Student: The target is a DRBM domain-containing protein from Neoptera, possibly just one domain of it: MLQSAVLKVQTFNYVQFLQEIASEQQFEVTYVDIEEKTITGKCQCLVQLSTLPVAVCHGQGGTSKEAQTEAALHALEYLKIMTRK

The starting nanobody is: DVQLQESGGGLVQAGGSLRLSCAASGSVSSFFAWGWWRQAPGKEREFVARILFSGMTKLADSVKGRFTISIDSAENTLALQMNRLKPEDTAVYYCFAIGRGGYWGQGTQVTVSS

Here is the predicted structure of the unmutated complex.
Amino acid sequence: MLQSAVLKVQTFNYVQFLQEIASEQQFEVTYVDIEEKTITGKCQCLVQLSTLPVAVCHGQGGTSKEAQTEAALHALEYLKIMTRK
Amino acid sequence: DVQLQESGGGLVQAGGSLRLSCAASGSVSSFFAWGWWRQAPGKEREFVARILFSGMTKLADSVKGRFTISIDSAENTLALQMNRLKPEDTAVYYCFAIGRGGYWGQGTQVTVSS
Repeated sequence: MLQSAVLKVQTFNYVQFLQEIASEQQFEVTYVDIEEKTITGKCQCLVQLSTLPVAVCHGQGGTSKEAQTEAALHALEYLKIMTRK
Repeated sequence: DVQLQESGGGLVQAGGSLRLSCAASGSVSSFFAWGWWRQAPGKEREFVARILFSGMTKLADSVKGRFTISIDSAENTLALQMNRLKPEDTAVYYCFAIGRGGYWGQGTQVTVSS
């Protein structure tokens, strides 16, 4: 149900959003799950962007999907920094 | 937490123009994207336009050539300039932002009379 002031989405699908940007700007997105857990037992994932230069970002989470989502978020943050003038 | 507040809606005759504004609480530099959706009565919410952090814009085919989207970073506002309005543009227009979450405004009514 919409609130009178603000509609807030607590979880956003960053993986899908990154894919849309990649398609629009014509680079590839490749996720690599890391078999080893972190010292606190979390799943890990890398995401590689075939940009120039190539970028690799890391994510972790309680599930493989959460780790992938965080990797995508970090990739978006990286892209924002790299496109600043 | 980001809060978005739309303004600028109203009643306008076909062929006319309106400029919508969306004010954001906090710094817009945290957004990956900032844009507009709209929803006509009895229809699903439909994409209108958005700006990415890179400055790259995308507009729905139905509004290309008529609508322009821009950001005023000094005032922390997003604008949608709507020209050559048609009755089919009648809808509630929602501002949205994507950052460390997804955020929607309350919406502003735009009514285009024939």

How does it sit on the target?

Tutor: It has no reliable pose. All structures and binding outcomes here come from computation rather than measurement. Numbering runs sequentially along each chain, not by an antibody scheme, and mutations are always in the binder.

Student: What do F53W and S54T do in CDR2?

Tutor: The old residues have no assignable contacts. The pair is predicted to strengthen binding and becomes the current lead. Trp53 lies against target Leu79 and Lys80 and hydrogen-bonds to Thr83, which binder Thr54 grazes. Tryptophan probably suits this helix by combining a broad ring with a hydrogen-bond donor.

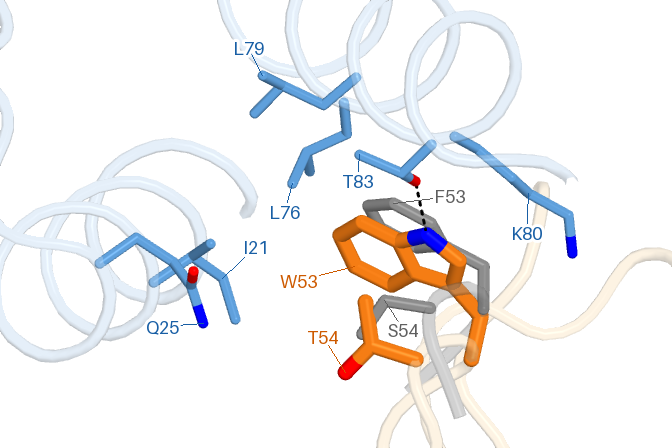
F53W and S54T near target Leu79, Lys80 and Thr83, with old side chains gray, new ones orange and target residues blue. Dashes in these pictures mark polar contacts in a single prediction; the discussion ignores those that don't recur across predictions.

Student: What about A33L with G102W?

Tutor: Ala33 in CDR1 rests on target Phe17, while Gly102 in CDR3 skims target Leu7, Val9 and Phe12. Computed binding goes down sharply, and no reliable pose remains. Crowding is possible, but neither mutation can be singled out.

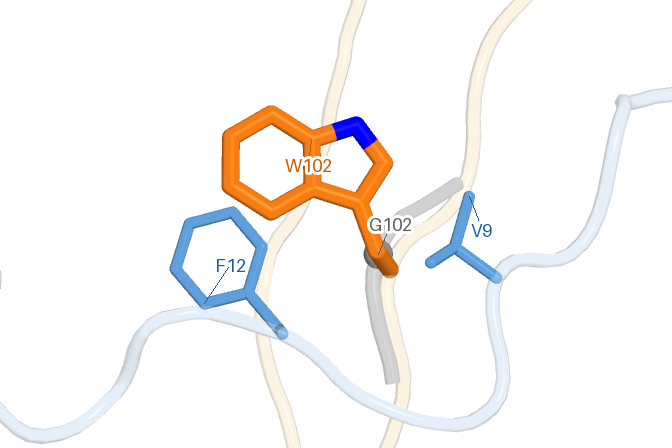
G102W laid onto the earlier pose, beside target Val9 and Phe12.

Student: And G101H with G102T?

Tutor: Gly101 makes a backbone hydrogen bond to target Tyr14, and Gly102 has those light contacts. The design ranks about the same, so the current lead stays. In a shifted pose, Thr102 meets target Phe12 and binder Arg100 takes over the Tyr14 bond, but Ile98 leaves target Phe17. Gains and losses may cancel.

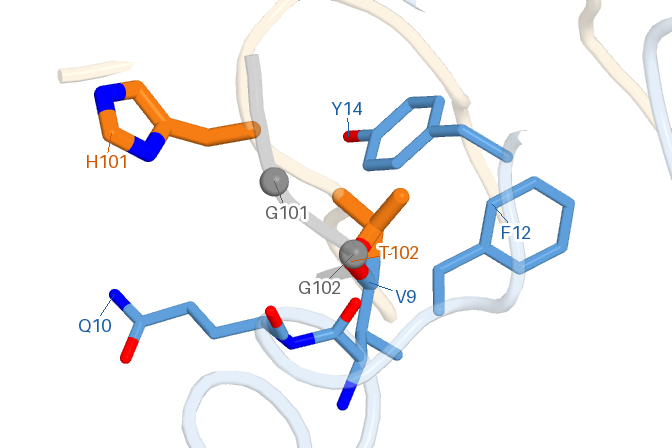
G101H and G102T near target Phe12 and Tyr14.

Student: How do T54N and I98W fare?

Tutor: Thr54 grazes target Thr83, and Ile98 nestles against target Phe12 and Phe17. This design ranks far worse and cannot be placed confidently. Tryptophan may be too large beside those rings, though Asn54 could contribute.

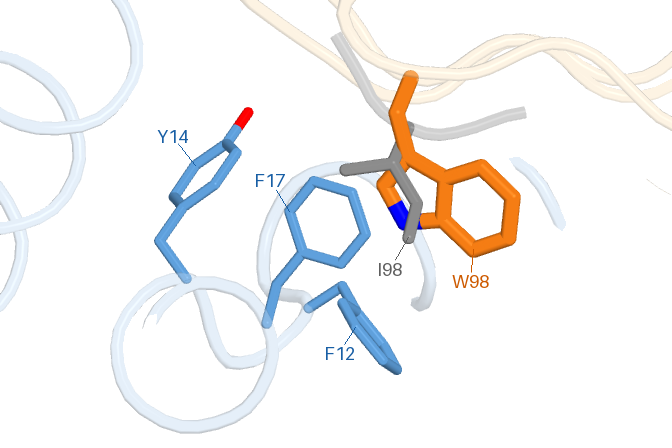
I98W among target Phe12, Tyr14 and Phe17.

Student: What happens with V28I and S29D in CDR1?

Tutor: Val28 has no consistent contact, and Ser29's backbone hydrogen-bonds to target Lys80. The mutations are predicted to weaken binding. That bond survives, but the pose moves, separating binder Ile98 and Gln106 from target Phe17 and Ser4. The cost may therefore be indirect.

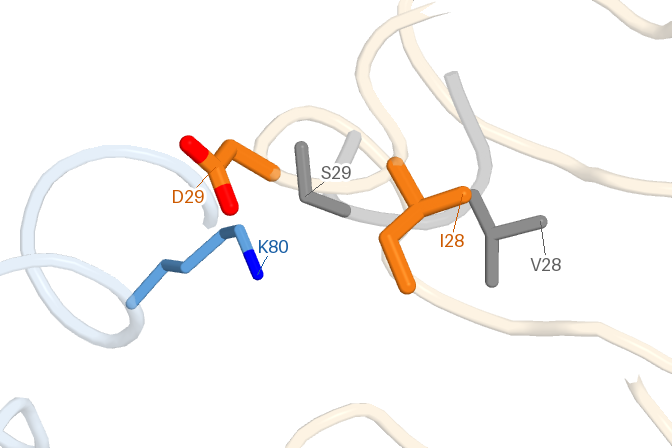
V28I and S29D with target Lys80.

Student: What about F32Y and R100V?

Tutor: Phe32 sits among target Phe17, Leu73, Leu76, Glu77 and Lys80, and Arg100 forms a salt bridge with target Glu77. The change is computed to be highly unfavorable, leaving no dependable pose. Valine cannot make that bridge, and tyrosine's hydroxyl may fit poorly in a largely nonpolar site.

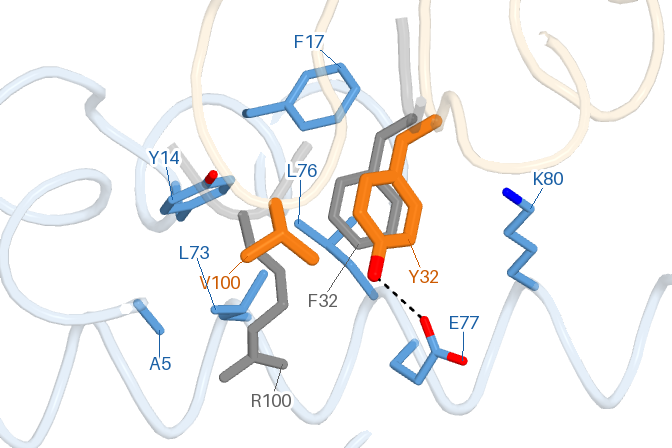
F32Y and R100V near target Phe17, Leu76 and Glu77.

Student: And R50K with I98L?

Tutor: Arg50 pairs with target Glu24, and Ile98 touches target Phe12 and Phe17. The design ranks worse. As the pose shifts, Lys50 pairs with target Glu20, Leu98 meets target Tyr14 and Phe17, and Leu52 loses target Ile21. Shape seems to matter even when charge and hydrophobicity are preserved.

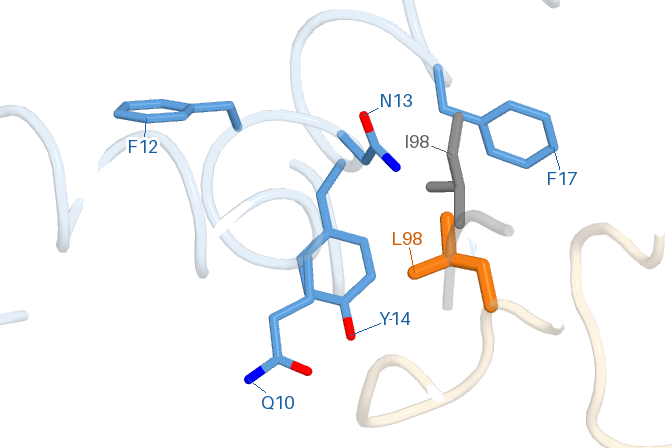
I98L beside target Phe12, Tyr14 and Phe17.

Student: What do F31R and L52F do?

Tutor: Phe31's backbone hydrogen-bonds to target Lys80, while Leu52 leans on target Phe17 and Ile21. The pair is predicted to diminish binding greatly. No trustworthy pose emerges, so I can only suggest crowding at 52 or repulsion between binder Arg31 and target Lys80.

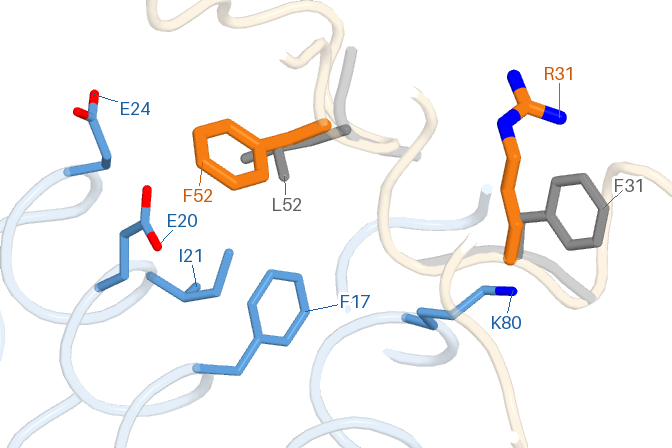
F31R and L52F with target Phe17, Ile21 and Lys80.

Student: How about S30D and R50N?

Tutor: Ser30 brushes target Lys80, and Arg50 bridges to target Glu24. Computed binding goes down, and the placement becomes uncertain. Short, neutral asparagine cannot replace the salt bridge, which may explain the loss.

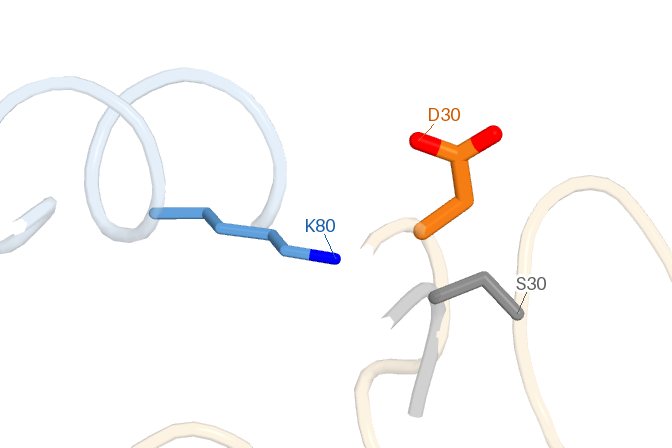
S30D beside target Lys80.

Student: And R50H with G102W?

Tutor: Arg50 has that same bridge, and Gly102 skims target Leu7, Val9 and Phe12. This ranks worse, with no settled pose. Mostly uncharged histidine is probably a poor partner for glutamate, and both designs containing Trp102 have lost their pose.

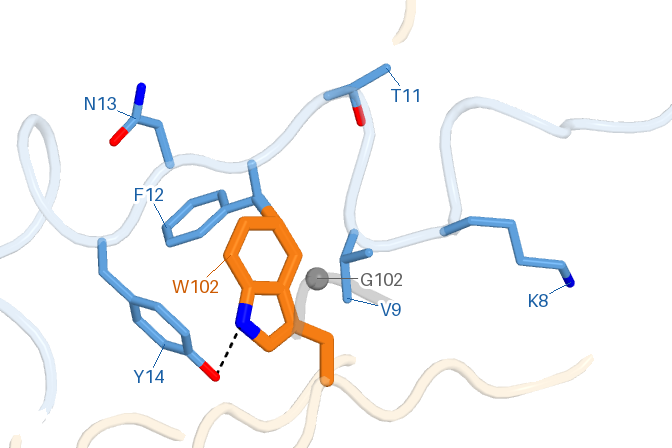
G102W near target Val9, Thr11 and Phe12.

Student: What comes of S30A and F32M?

Tutor: Ser30 lightly touches target Lys80, while Phe32 spans target Phe17 and the helix bearing Leu76. The mutations are predicted to weaken binding, and no clear pose remains. Flexible methionine may fill that site less well than a flat ring.

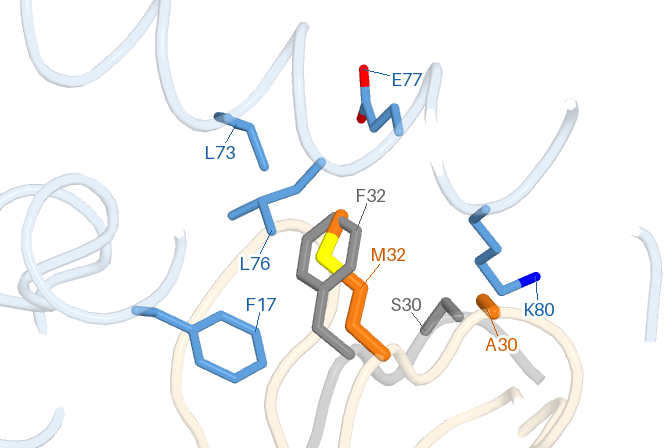
S30A and F32M with target Phe17, Leu76 and Lys80.

Student: What about L52A and G102E?

Tutor: Leu52 contacts target Phe17 and Ile21, and Gly102 only skims the stretch around target Val9. The pair is predicted to boost binding and becomes the current lead. Ala52 keeps target Phe17, while Glu102 lies against target Thr11 and Phe12, hydrogen-bonding to the latter's backbone. The pose shifts: binder Phe32 gains target Tyr14, Trp53 gains target Phe17, and Arg50 switches to target Glu20, although Ile98 loses target Phe17. Alanine may allow the resettling while glutamate holds the loop.

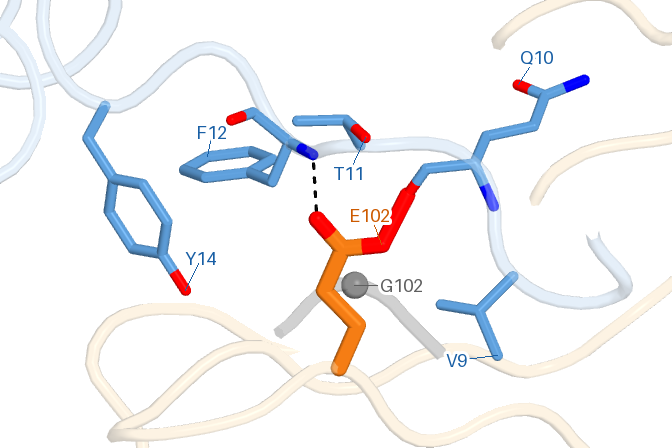
G102E beside target Thr11, Phe12 and Tyr14.

Student: What if W53F and T54S restore the starting residues?

Tutor: Trp53 now touches target Phe17, Ile21, Leu76, Leu79 and Lys80 and bonds to Thr83. Thr54 grazes target Ile21 and Gln25. The reversal is computed to be unfavorable. Phe53 retains only target Leu79 and Lys80, while Ser54 stays peripheral, suggesting that tryptophan's reach and hydrogen bond make the difference.

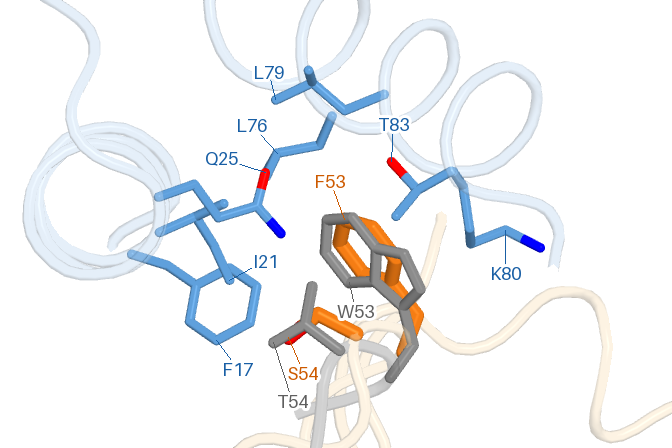
W53F and T54S near target Ile21, Leu79, Lys80 and Thr83.

Student: And W34V with G101N?

Tutor: Trp34 has no persistent target contact, and Gly101 brushes target Tyr14. Computed binding goes up, making this the current lead. Val34 also lacks a steady contact and Asn101 still only brushes Tyr14, so the contacts do not explain the gain.

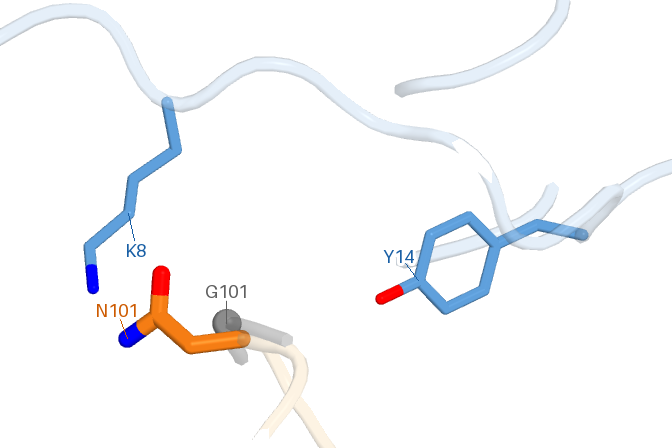
G101N with target Lys8 and Tyr14.

Student: How do N101G and E102K fare?

Tutor: Asn101 grazes target Tyr14. Glu102 hydrogen-bonds to the backbones of target Thr11 and Phe12 and to Thr11's side chain. The design ranks far worse. Gly101 makes no steady contact, and Lys102 lies along target Val9, Gln10 and Tyr14 without those bonds. Lysine's charged amine cannot accept hydrogen bonds, a likely cause, though Gly101 may contribute.

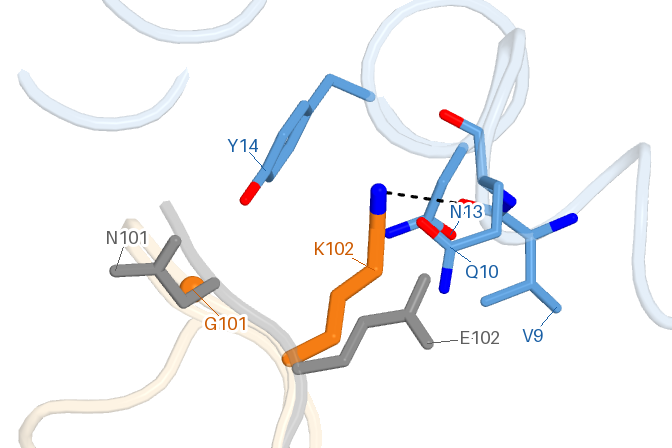
N101G and E102K near target Val9, Gln10 and Tyr14, with the old binder laid onto the new pose.

Student: What about A33W and A52E?

Tutor: Both alanines touch target Phe17. Computed binding is essentially unchanged, and the current lead stays. In a shifted pose both replacements keep Phe17, and Trp33 adds target Phe12, but Glu52 approaches the like-charged target Glu24. Repulsion may offset the extra packing.

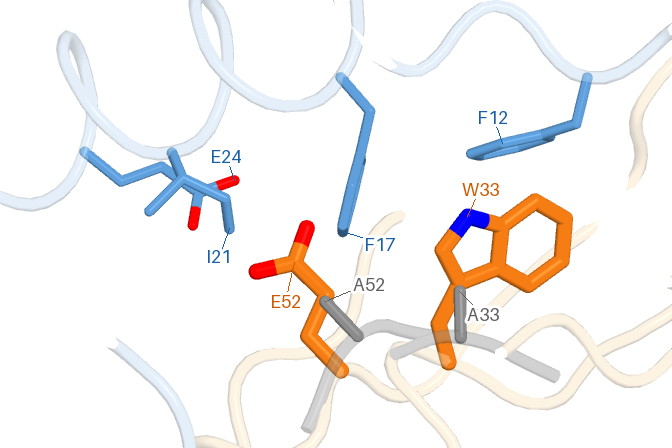
A33W and A52E with target Phe12, Phe17 and Glu24.

Student: And I98V with N101F?

Tutor: Ile98 rests on target Phe12 and Tyr14, and Asn101 just reaches the latter. The design ranks level with the current lead and is not carried forward. Val98 keeps both partners and Phe101 remains marginal, which probably explains the tie.

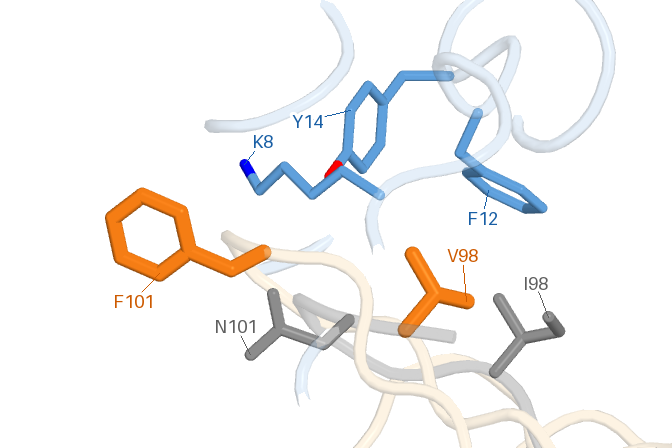
I98V and N101F near target Lys8, Phe12 and Tyr14.

Student: What do F32V and G99T do?

Tutor: Phe32 contacts target Tyr14, Phe17, Leu76, Glu77 and Lys80, and Gly99's backbone bonds to target Tyr14. The pair is predicted to weaken binding severely. The pose moves, both positions lose Tyr14, and Thr99 merely grazes target Leu73. Valine probably lacks the reach, and threonine may disturb a backbone shape that glycine permits.

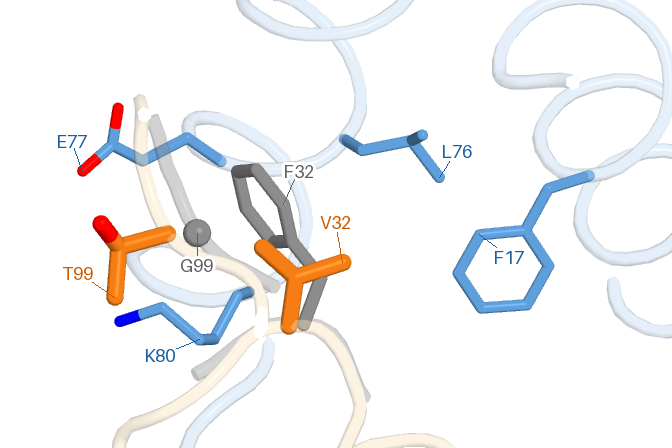
F32V and G99T near target Phe17, Leu76, Glu77 and Lys80, with the old binder laid onto the new pose.

Student: Which design ranks best overall?

Tutor: The one carrying W34V, L52A, F53W, S54T, G101N and G102E. It ranks far better than the start, with a moderately confident predicted interface: DVQLQESGGGLVQAGGSLRLSCAASGSVSSFFAVGWWRQAPGKEREFVARIAWTGMTKLADSVKGRFTISIDSAENTLALQMNRLKPEDTAVYYCFAIGRNEYWGQGTQVTVSS

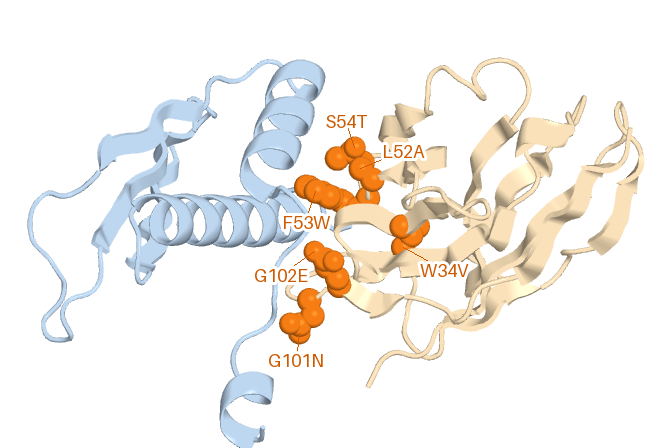
The final complex, with the target pale blue, the binder pale orange and side chains that differ from the start as orange spheres.

Student: What does this target want from a binder?

Tutor: The predictions favor aromatic residues, Phe32 and Trp53, against the helical face around target Phe17, Leu76 and Lys80. Around them, binder Arg50 and Lys58 pair with target Glu20, and Arg100 with target Glu77. At the target's Thr11 and Phe12 loop, they favor a hydrogen-bond acceptor such as binder Glu102. Isoleucine or valine at 98 covers target Phe12 and Tyr14, Gly99 bonds to Tyr14 through its backbone, and alanine suffices at 52. Position 101 seems tolerant.

Designs rank worse when they replace Phe32, Arg50, Trp53 or Arg100, put large rings at 52, 98 or 102, or place lysine at 102. Because the mutations come in pairs, each single-position preference remains an inference.